# Mutating a minibinder against a DUF3168 domain-containing protein

The target was a DUF3168 domain-containing protein from Proteiniclasticum.

Target sequence: MTIDKFHEWISAALPGTWDIGSLKTGEQRLALYPGRSFINPKGIGQETSYRGHAIRILVHWNKNVLEGQIKAQETYNYIRSATGAIDSKRIIKVDMRDQEAIFMGADDSGVFEFVIDCEIIMER

Starting binder sequence: SFEGLSPAEQETKGRAIYRTERRPILDAYLAGEDRERLIAEFQALQRAYRRFMERVREEAARQ

Computed backbone of the complex, before any changes:
């Protein structure tokens, strides 16, 4: 699963303007970044191994911290509860690095931001 | 410096400083740098900012 397939999957389910690898200007934006694995990356060259996909999300919402928190938690909960498949590969489990989206304060324009770190364990 | 500023001016300046100092930490975090250190730096900055704002608002309420 590539980050563009994750983008396709999540943007179909969750409203907002989703970007990859950068945050563009404006409110109600979410940005996807490659994360760092925090789950044991078992035998990555072994044919029986699953593959972990670490994803980092910046939720850049609006100037209302409660609306931002609601959006960030909705995004967090959707990913945490994900089942089925992405890019035709079965989701084995989803691990969230934190117990909730992490509040990161407001940017220069007063837009509140949150981050989510997750790792999606999938079939090869 | 906050010397000679009204409570409202102190809030505005403090907020601007916080937002300026915050940005490089967030950018480094999103670039995948040392997560533990950067989260701790975020938390320390947020605590300092919150304490500053509480102090300014308490002083304004006494006036």
């Amino acid at each position: 699963m590539t980050i563009d397939k994750f983008h396709e999957w999540i943007s179909a389910a969750l409203p907002g303007t989703w970007d990859i690898g950068s945050l563009k200007t404006g409110e109600q934006r979410l940005a996807l970044y490659p994360g760092r694995s925090f789950i044991n990356p078992k035998g990555i060259g072994q044919e029986t191994s699953y593959r972990g996909h670490a994803i980092r999300i910046l939720v850049h919402w609006n100037k209302n911290v409660l609306e931002g928190q609601i959006k960030a938690q909705e995004t967090y909960n959707y990913i945490r509860s994900a089942t089925g498949a992405i890019d035709s590969k079965r989701i084995i489990k989803v691990d969230m690095r934190d117990q909730e989206a992490i509040f990161m304060g407001a940017d220069d324009s007063g837009v509140f931001e949150f981050v989510i770190d997750c790792e999606i364990i999938m079939e090869r | 410096s906050f010397e000679g500023l009204s409570p409202a001016e102190q809030e505005t300046k403090g907020r601007a400083i916080y937002r300026t100092e915050r940005r490089p930490i967030l950018d480094a975090y999103l670039a995948g740098e040392d997560r533990e250190r950067l989260i701790a730096e975020f938390q320390a900055l947020q605590r300092a900012y919150r304490r500053f704002m509480e102090r300014v608002r308490e002083e304004a309420a006494r006036q």

All structures and effects on binding described here come from computation, and none was measured.

## Y18F+R22F+E33D

The starting design served as the first template, the running best against which a variant was compared. It had no reliable placement on the target, so no partners could be assigned to its Y18 and R22, in helix 1, or its loop residue E33. The variant ranked worse and was dropped. It too lacked a dependable pose, leaving the loss unexplained.

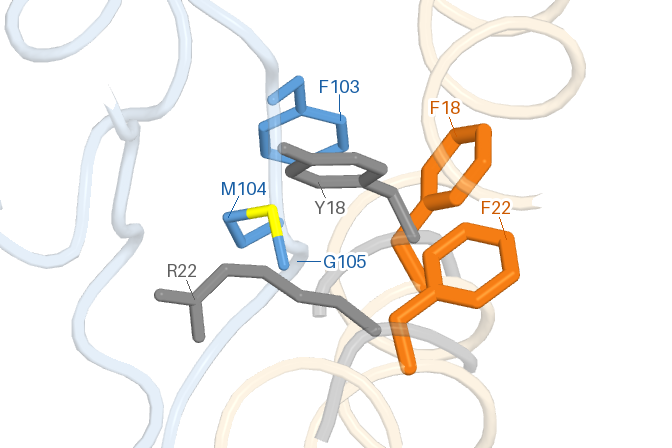
Y18F and R22F near target F103, M104 and G105, with the old binder overlaid on the new pose; in close-ups, old side chains are gray, new ones orange and target residues blue. In every panel, a dashed line is a polar contact in that particular model; the text follows the consensus of the predictions, so the two can differ.

## E33R

This mutation reversed the charge of the binder's loop glutamate, which had no known partner. Predicted binding was essentially unchanged. The placement remained uncertain, and the template was kept.

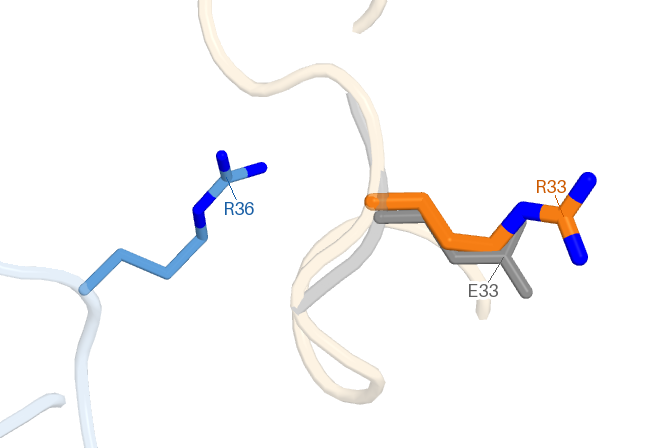
E33R with target R36.

## R22L

Leucine replaced binder R22, whose contacts were undefined. The modelled interaction got weaker, and the mutation was discarded. No credible pose emerged to show why.

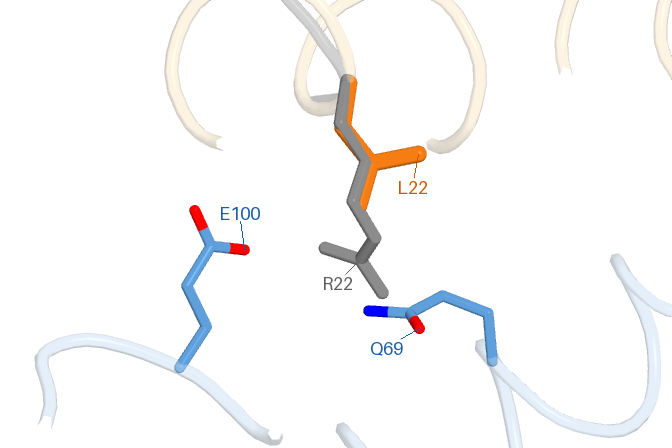
R22L with target Q69 and E100, the old binder overlaid on the new pose.

## R22E+L30E+R35Q

Binder R22 and L30, in helix 1, became acidic, while R35, in helix 2, became neutral. None had an established contact. The combination was computed to be unfavorable and was set aside. It moved the net charge sharply negative, but with the pose unresolved, no particular mutation could be blamed.

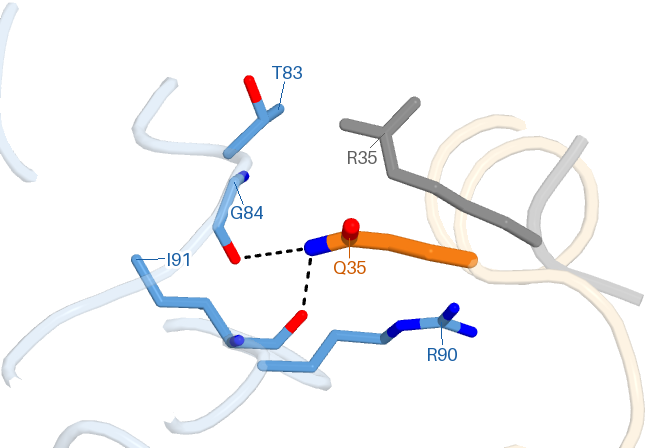
R35Q with target T83, G84, R90 and I91, the old binder overlaid on the new pose.

## L30K

A charged lysine took the place of binder L30, which had no assigned partner. The change was predicted to impair binding and was not kept. The binder still had no trustworthy position on the target.

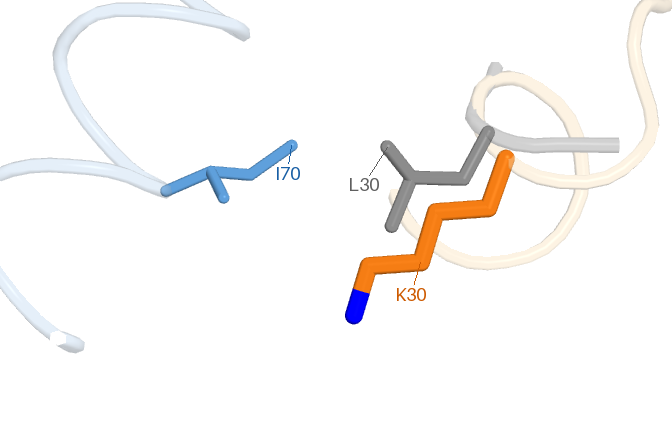
L30K with target I70, the old binder overlaid on the new pose.

## L30Y

The same leucine, its surroundings still unknown, became tyrosine. This variant ranked worse, again without a reliable pose, and was dropped. Since both a charged and an aromatic replacement had lost ground, the position may have favored an aliphatic side chain.

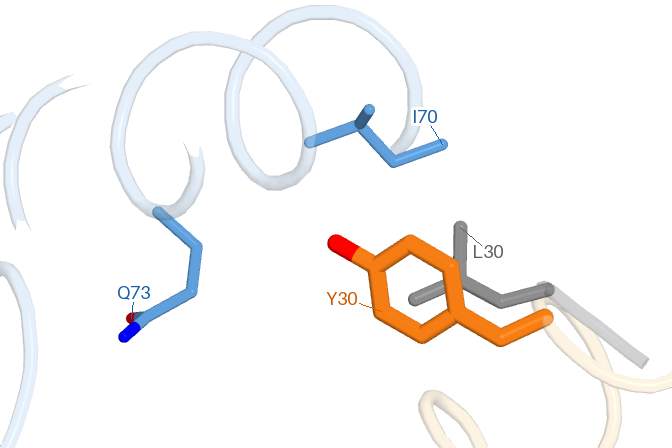
L30Y with target I70 and Q73, the old binder overlaid on the new pose.

## Q46L

Binder Q46, a polar residue in helix 2 with no defined contacts, became leucine. The ranking hardly moved, and the template stayed. Added hydrophobicity alone did not settle the pose.

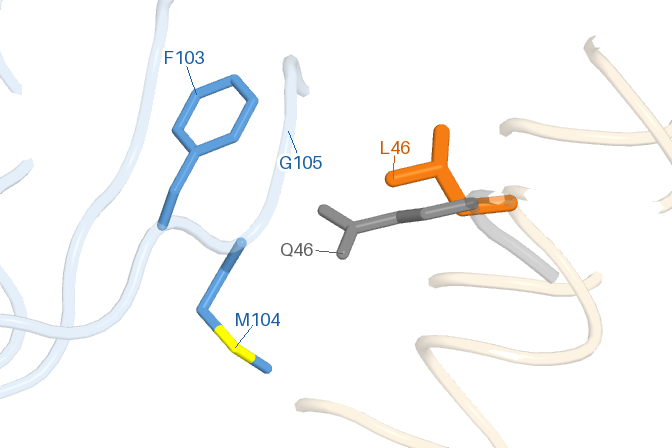
Q46L with target F103, M104 and G105.

## Q46Y

Tyrosine replaced the same glutamine, which had no identifiable partner. The modelled interaction got far stronger, and the variant became the template. The binder now had a credible pose, with Y46 lying against F103, G105 and A106 of a target strand. Glycine and alanine leave a strand's backbone exposed, offering a flat surface to a ring. That fit probably explained why tyrosine achieved what the branched leucine had not.

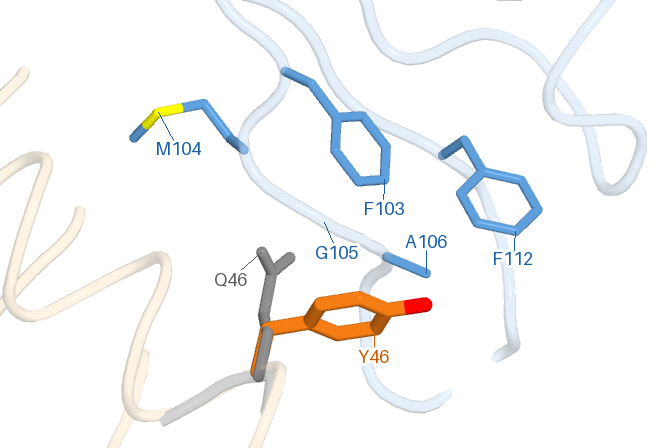
Q46Y with target F103, M104, G105, A106 and F112, the old binder overlaid on the new pose.

## Y29L+F42I+R50Q

Binder Y29, in helix 1, had rested on target R56 and V115, hydrogen-bonded to R56 and D117, and held R56 through its backbone as well. In helix 2, F42 had touched target M104, while R50 had no persistent partner. Together the mutations were predicted to improve binding greatly, and all were carried forward.

L29 kept the backbone bond to R56, gave up the tyrosine's other contacts and joined I42 against M104. Q50 stayed clear of the target, and binder R15 lost a hydrogen bond to the backbone of target D108. Smaller aliphatic side chains may have seated the helices better around the methionine, outweighing the lost bonds, but no mutation was tested separately.

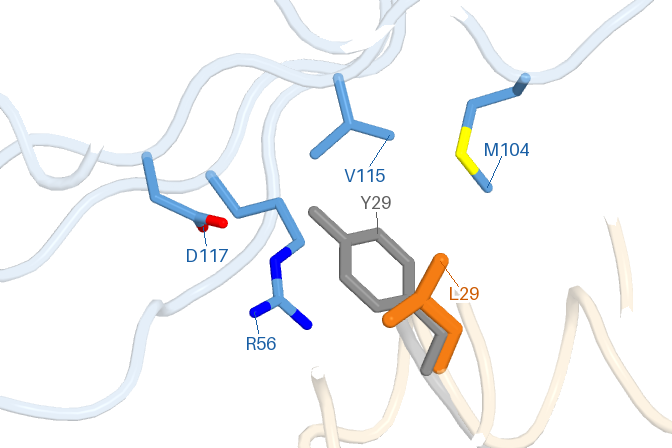
Y29L with target R56, M104, V115 and D117.

## I17L

Binder I17, in helix 1, had no lasting contact with the target. Exchanging it for its isomer was computed to be neutral, and the template was retained. L17 was equally uninvolved, consistent with a conservative change outside the interface.

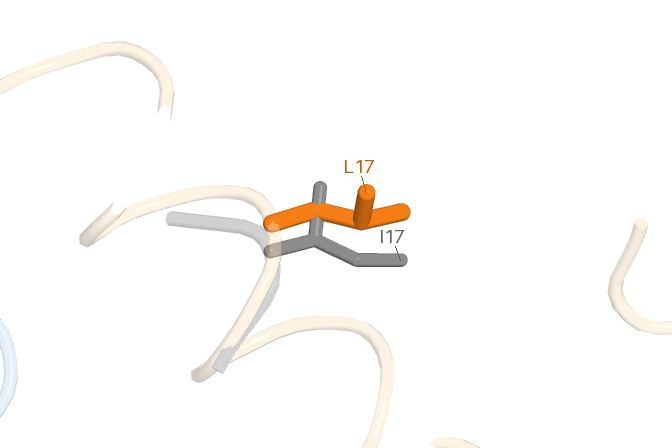
I17L, with no target residue close enough to draw.

## R19N

Binder R19, in helix 1, had leaned on the target's loop residue D108 and formed a salt bridge with it. With asparagine there, the modelled interaction got weaker, so arginine stayed. N19 still touched D108, but the salt bridge was gone. The position appeared to need positive charge as well as proximity.

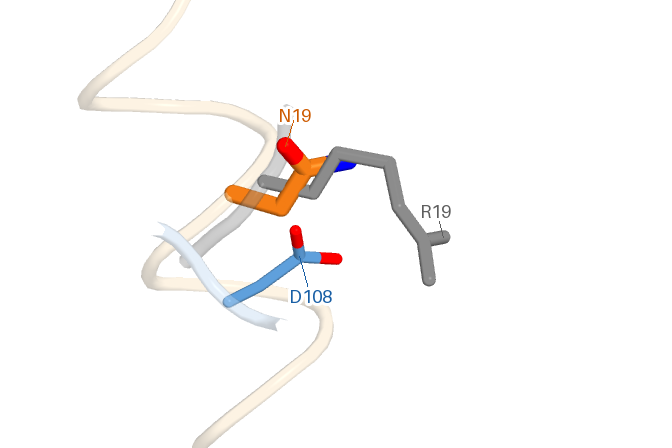
R19N with target D108.

## L29W+L30V+I39W

Binder L29 had touched target M104 and bonded to R56 through its backbone, L30 had covered target Y33 and L58, and I39, in helix 2, had only grazed target I102 and M104. The variant ranked far worse and was rejected. It no longer had a reliable pose. The tryptophans may have crowded the interface, or the shorter valine, a poor helix former, may have loosened it; their effects could not be separated.

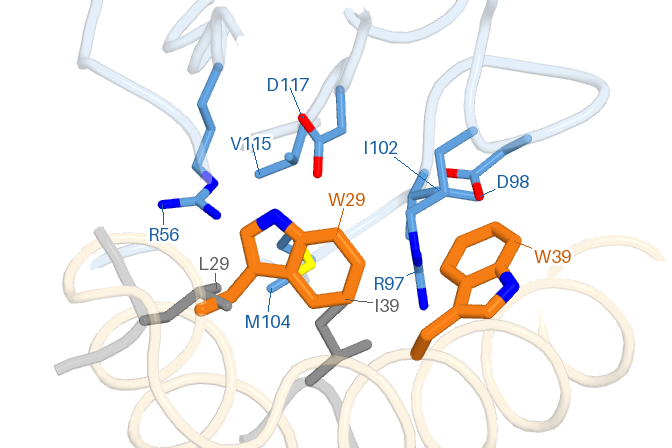
L29W and I39W with target R56, R97, D98, I102, M104, V115 and D117.

## P24A

Alanine replaced binder P24, which sat in helix 1 without a steady partner. Predicted binding stayed about level, and the mutation was not adopted. A24 did not engage the target either. Nearby, binder L26 took over from L30 on target L58, while L29 and L30 settled against target R56. Although alanine generally suits a helix better than proline, this rearrangement brought no evident benefit.

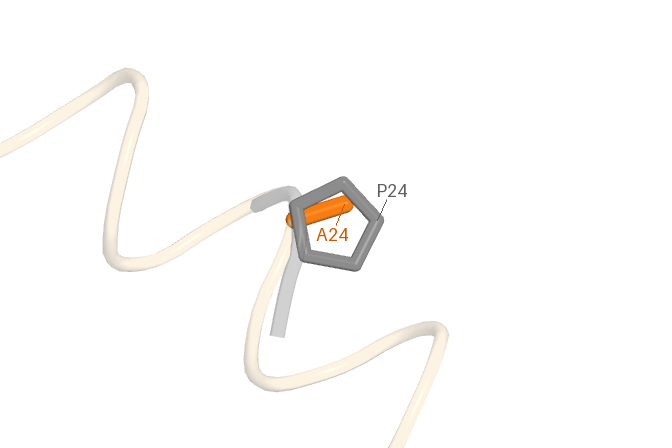
P24A, with no target residue close enough to draw.

## E33Q

This mutation neutralized binder E33, a loop residue with no sustained target contact. The variant ranked alongside the template, which was kept. Q33 also found no partner, suggesting that charge here mattered little.

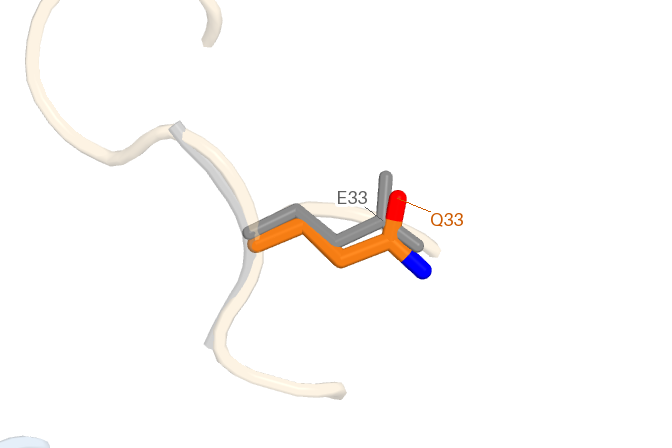
E33Q, with no target residue close enough to draw.

## I25R

Binder I25, in helix 1, had made no regular contact with the target. Its replacement by arginine was computed to be favorable, and the variant became the template.

R25 itself did not engage the target. Binder L26 gained contact with target L58, L29 and L30 came against target R56, and L29 left target M104. P24A had produced much the same new contacts without a gain, so they did not explain the result. Arginine's greater helix propensity, or its charge near an acidic target surface, may have helped indirectly.

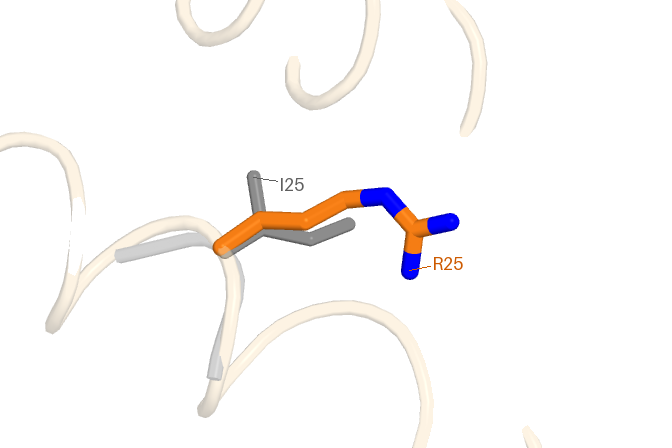
I25R, with no target residue close enough to draw.

## R15Y

Tyrosine replaced binder R15, which had lain against target D108 from helix 1. The mutation was predicted to impair binding severely and was discarded. The pose became unreliable. Although R15 had formed no salt bridge, a flexible, positive side chain probably suited this acidic loop better than a rigid ring.

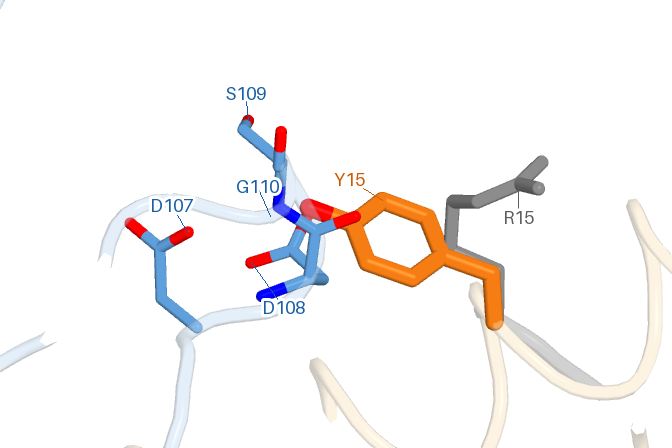
R15Y with target D107, D108, S109 and G110, the variant overlaid on the earlier design's pose.

## R22Q+L29W+R35H

Binder R22 had hydrogen-bonded to the backbone of target M104, touched D107 and formed a salt bridge with E113. Binder L29 had rested on target R56 and bonded to it through the backbone. Binder R35 had bridged to target D98 and D117 and touched R97, despite the like charges of R97 and nearby R56. The modelled interaction got much weaker, and the template stood.

The pose shifted. Q22 retained only the bond to M104, and H35 traded the salt bridges for hydrogen bonds. W29 spread onto target V115, I116 and D117, while binder R15 left target D108 and Y18 exchanged its bond to the target's A106 backbone for one to M104. The lost charge pairs were a plausible cause, though tryptophan's bulk may have contributed.

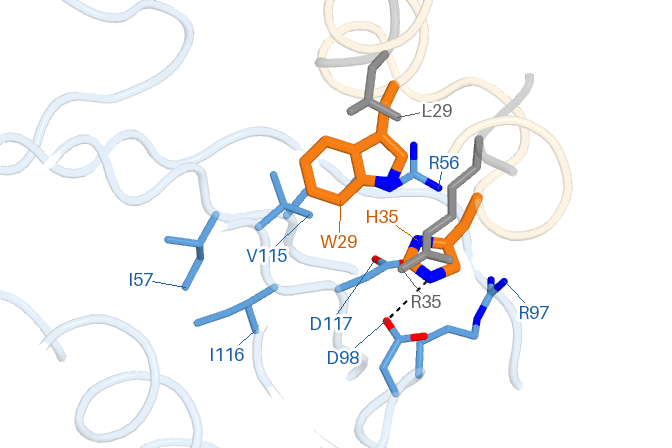
L29W and R35H with target R56, I57, R97, D98, V115, I116 and D117.

## R22A

Alanine alone replaced binder R22, which had linked the target's M104 backbone, D107 and E113. The variant ranked far worse and was not kept. A22 lost steady contact with the target, and binder R15 and Y18 lost their packing on the D107–D108 stretch. New hydrogen bonds from binder R19 to the backbone there did not compensate. Arginine's combination of reach, charge and hydrogen bonding seemed central, in keeping with the decline of every variant that had replaced R22.

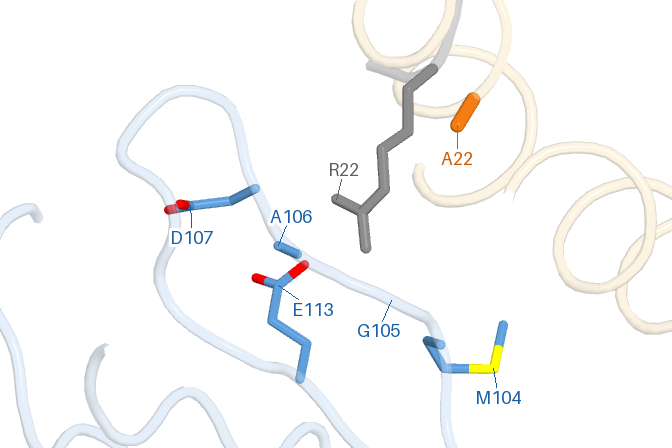
R22A with target M104, G105, A106, D107 and E113.

## R19M

Methionine, long but uncharged, replaced binder R19, which had touched target D108 and paired with its charge. The change was computed to be unfavorable, and the template remained. M19 lay against target D107 and D108 without a salt bridge. Binder R22 gained contact with target A106, and Y46 with target F112, but R15 and Y18 lost packing on the aspartates. As with asparagine, the missing charge was the likeliest cause; length did not replace it.

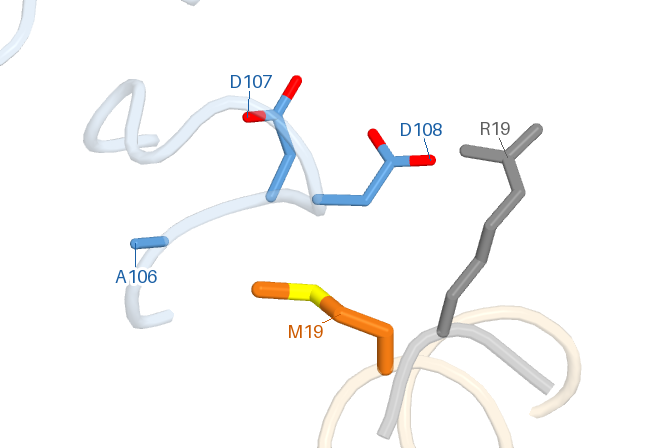
R19M with target A106, D107 and D108.

## What the target wants from a binder

The best design carried I25R+Y29L+F42I+Q46Y+R50Q. It ranked far better than the start and had a confidently predicted interface.

Final binder sequence: SFEGLSPAEQETKGRAIYRTERRPRLDALLAGEDRERLIAEIQALYRAYQRFMERVREEAARQ

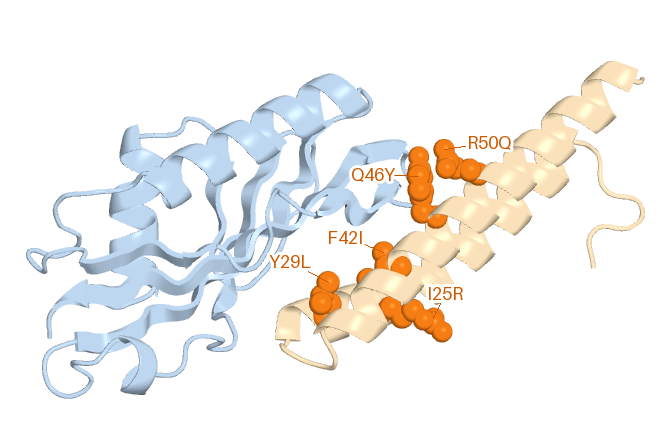
The final complex, with the target pale blue, the binder pale orange and side chains that differ from the start as orange spheres.

The predictions favored hydrophobic cover for the target strand around F103–A106. An aromatic ring at binder position 46 suited F103, G105 and A106, where leucine was insufficient. Binder I39 and I42 flanked target M104, and Q43 hydrogen-bonded to the F103 backbone. On the neighboring patch, binder leucines 26, 29 and 30 together covered target Y33, R56 and L58, while the backbones of L29 and G32 bonded to target R56 and R36, respectively.

Around this center, the predictions favored arginines facing the target's acidic residues: binder R22 for E113 and the M104 backbone, and R19 and R15 for D108, beside Y18, which bonded to the target's A106 backbone. Binder R35 paired with target D98 and D117, although its value was never isolated. Away from direct contact, arginine was favored at binder position 25, while the changes tried at 17, 24 and 33 made little difference.

The changes to avoid, by these predictions, were uncharged replacements at binder positions 15, 19 and 22 and, less certainly, tryptophan at 29 or 39 and substitutes for leucine at 30.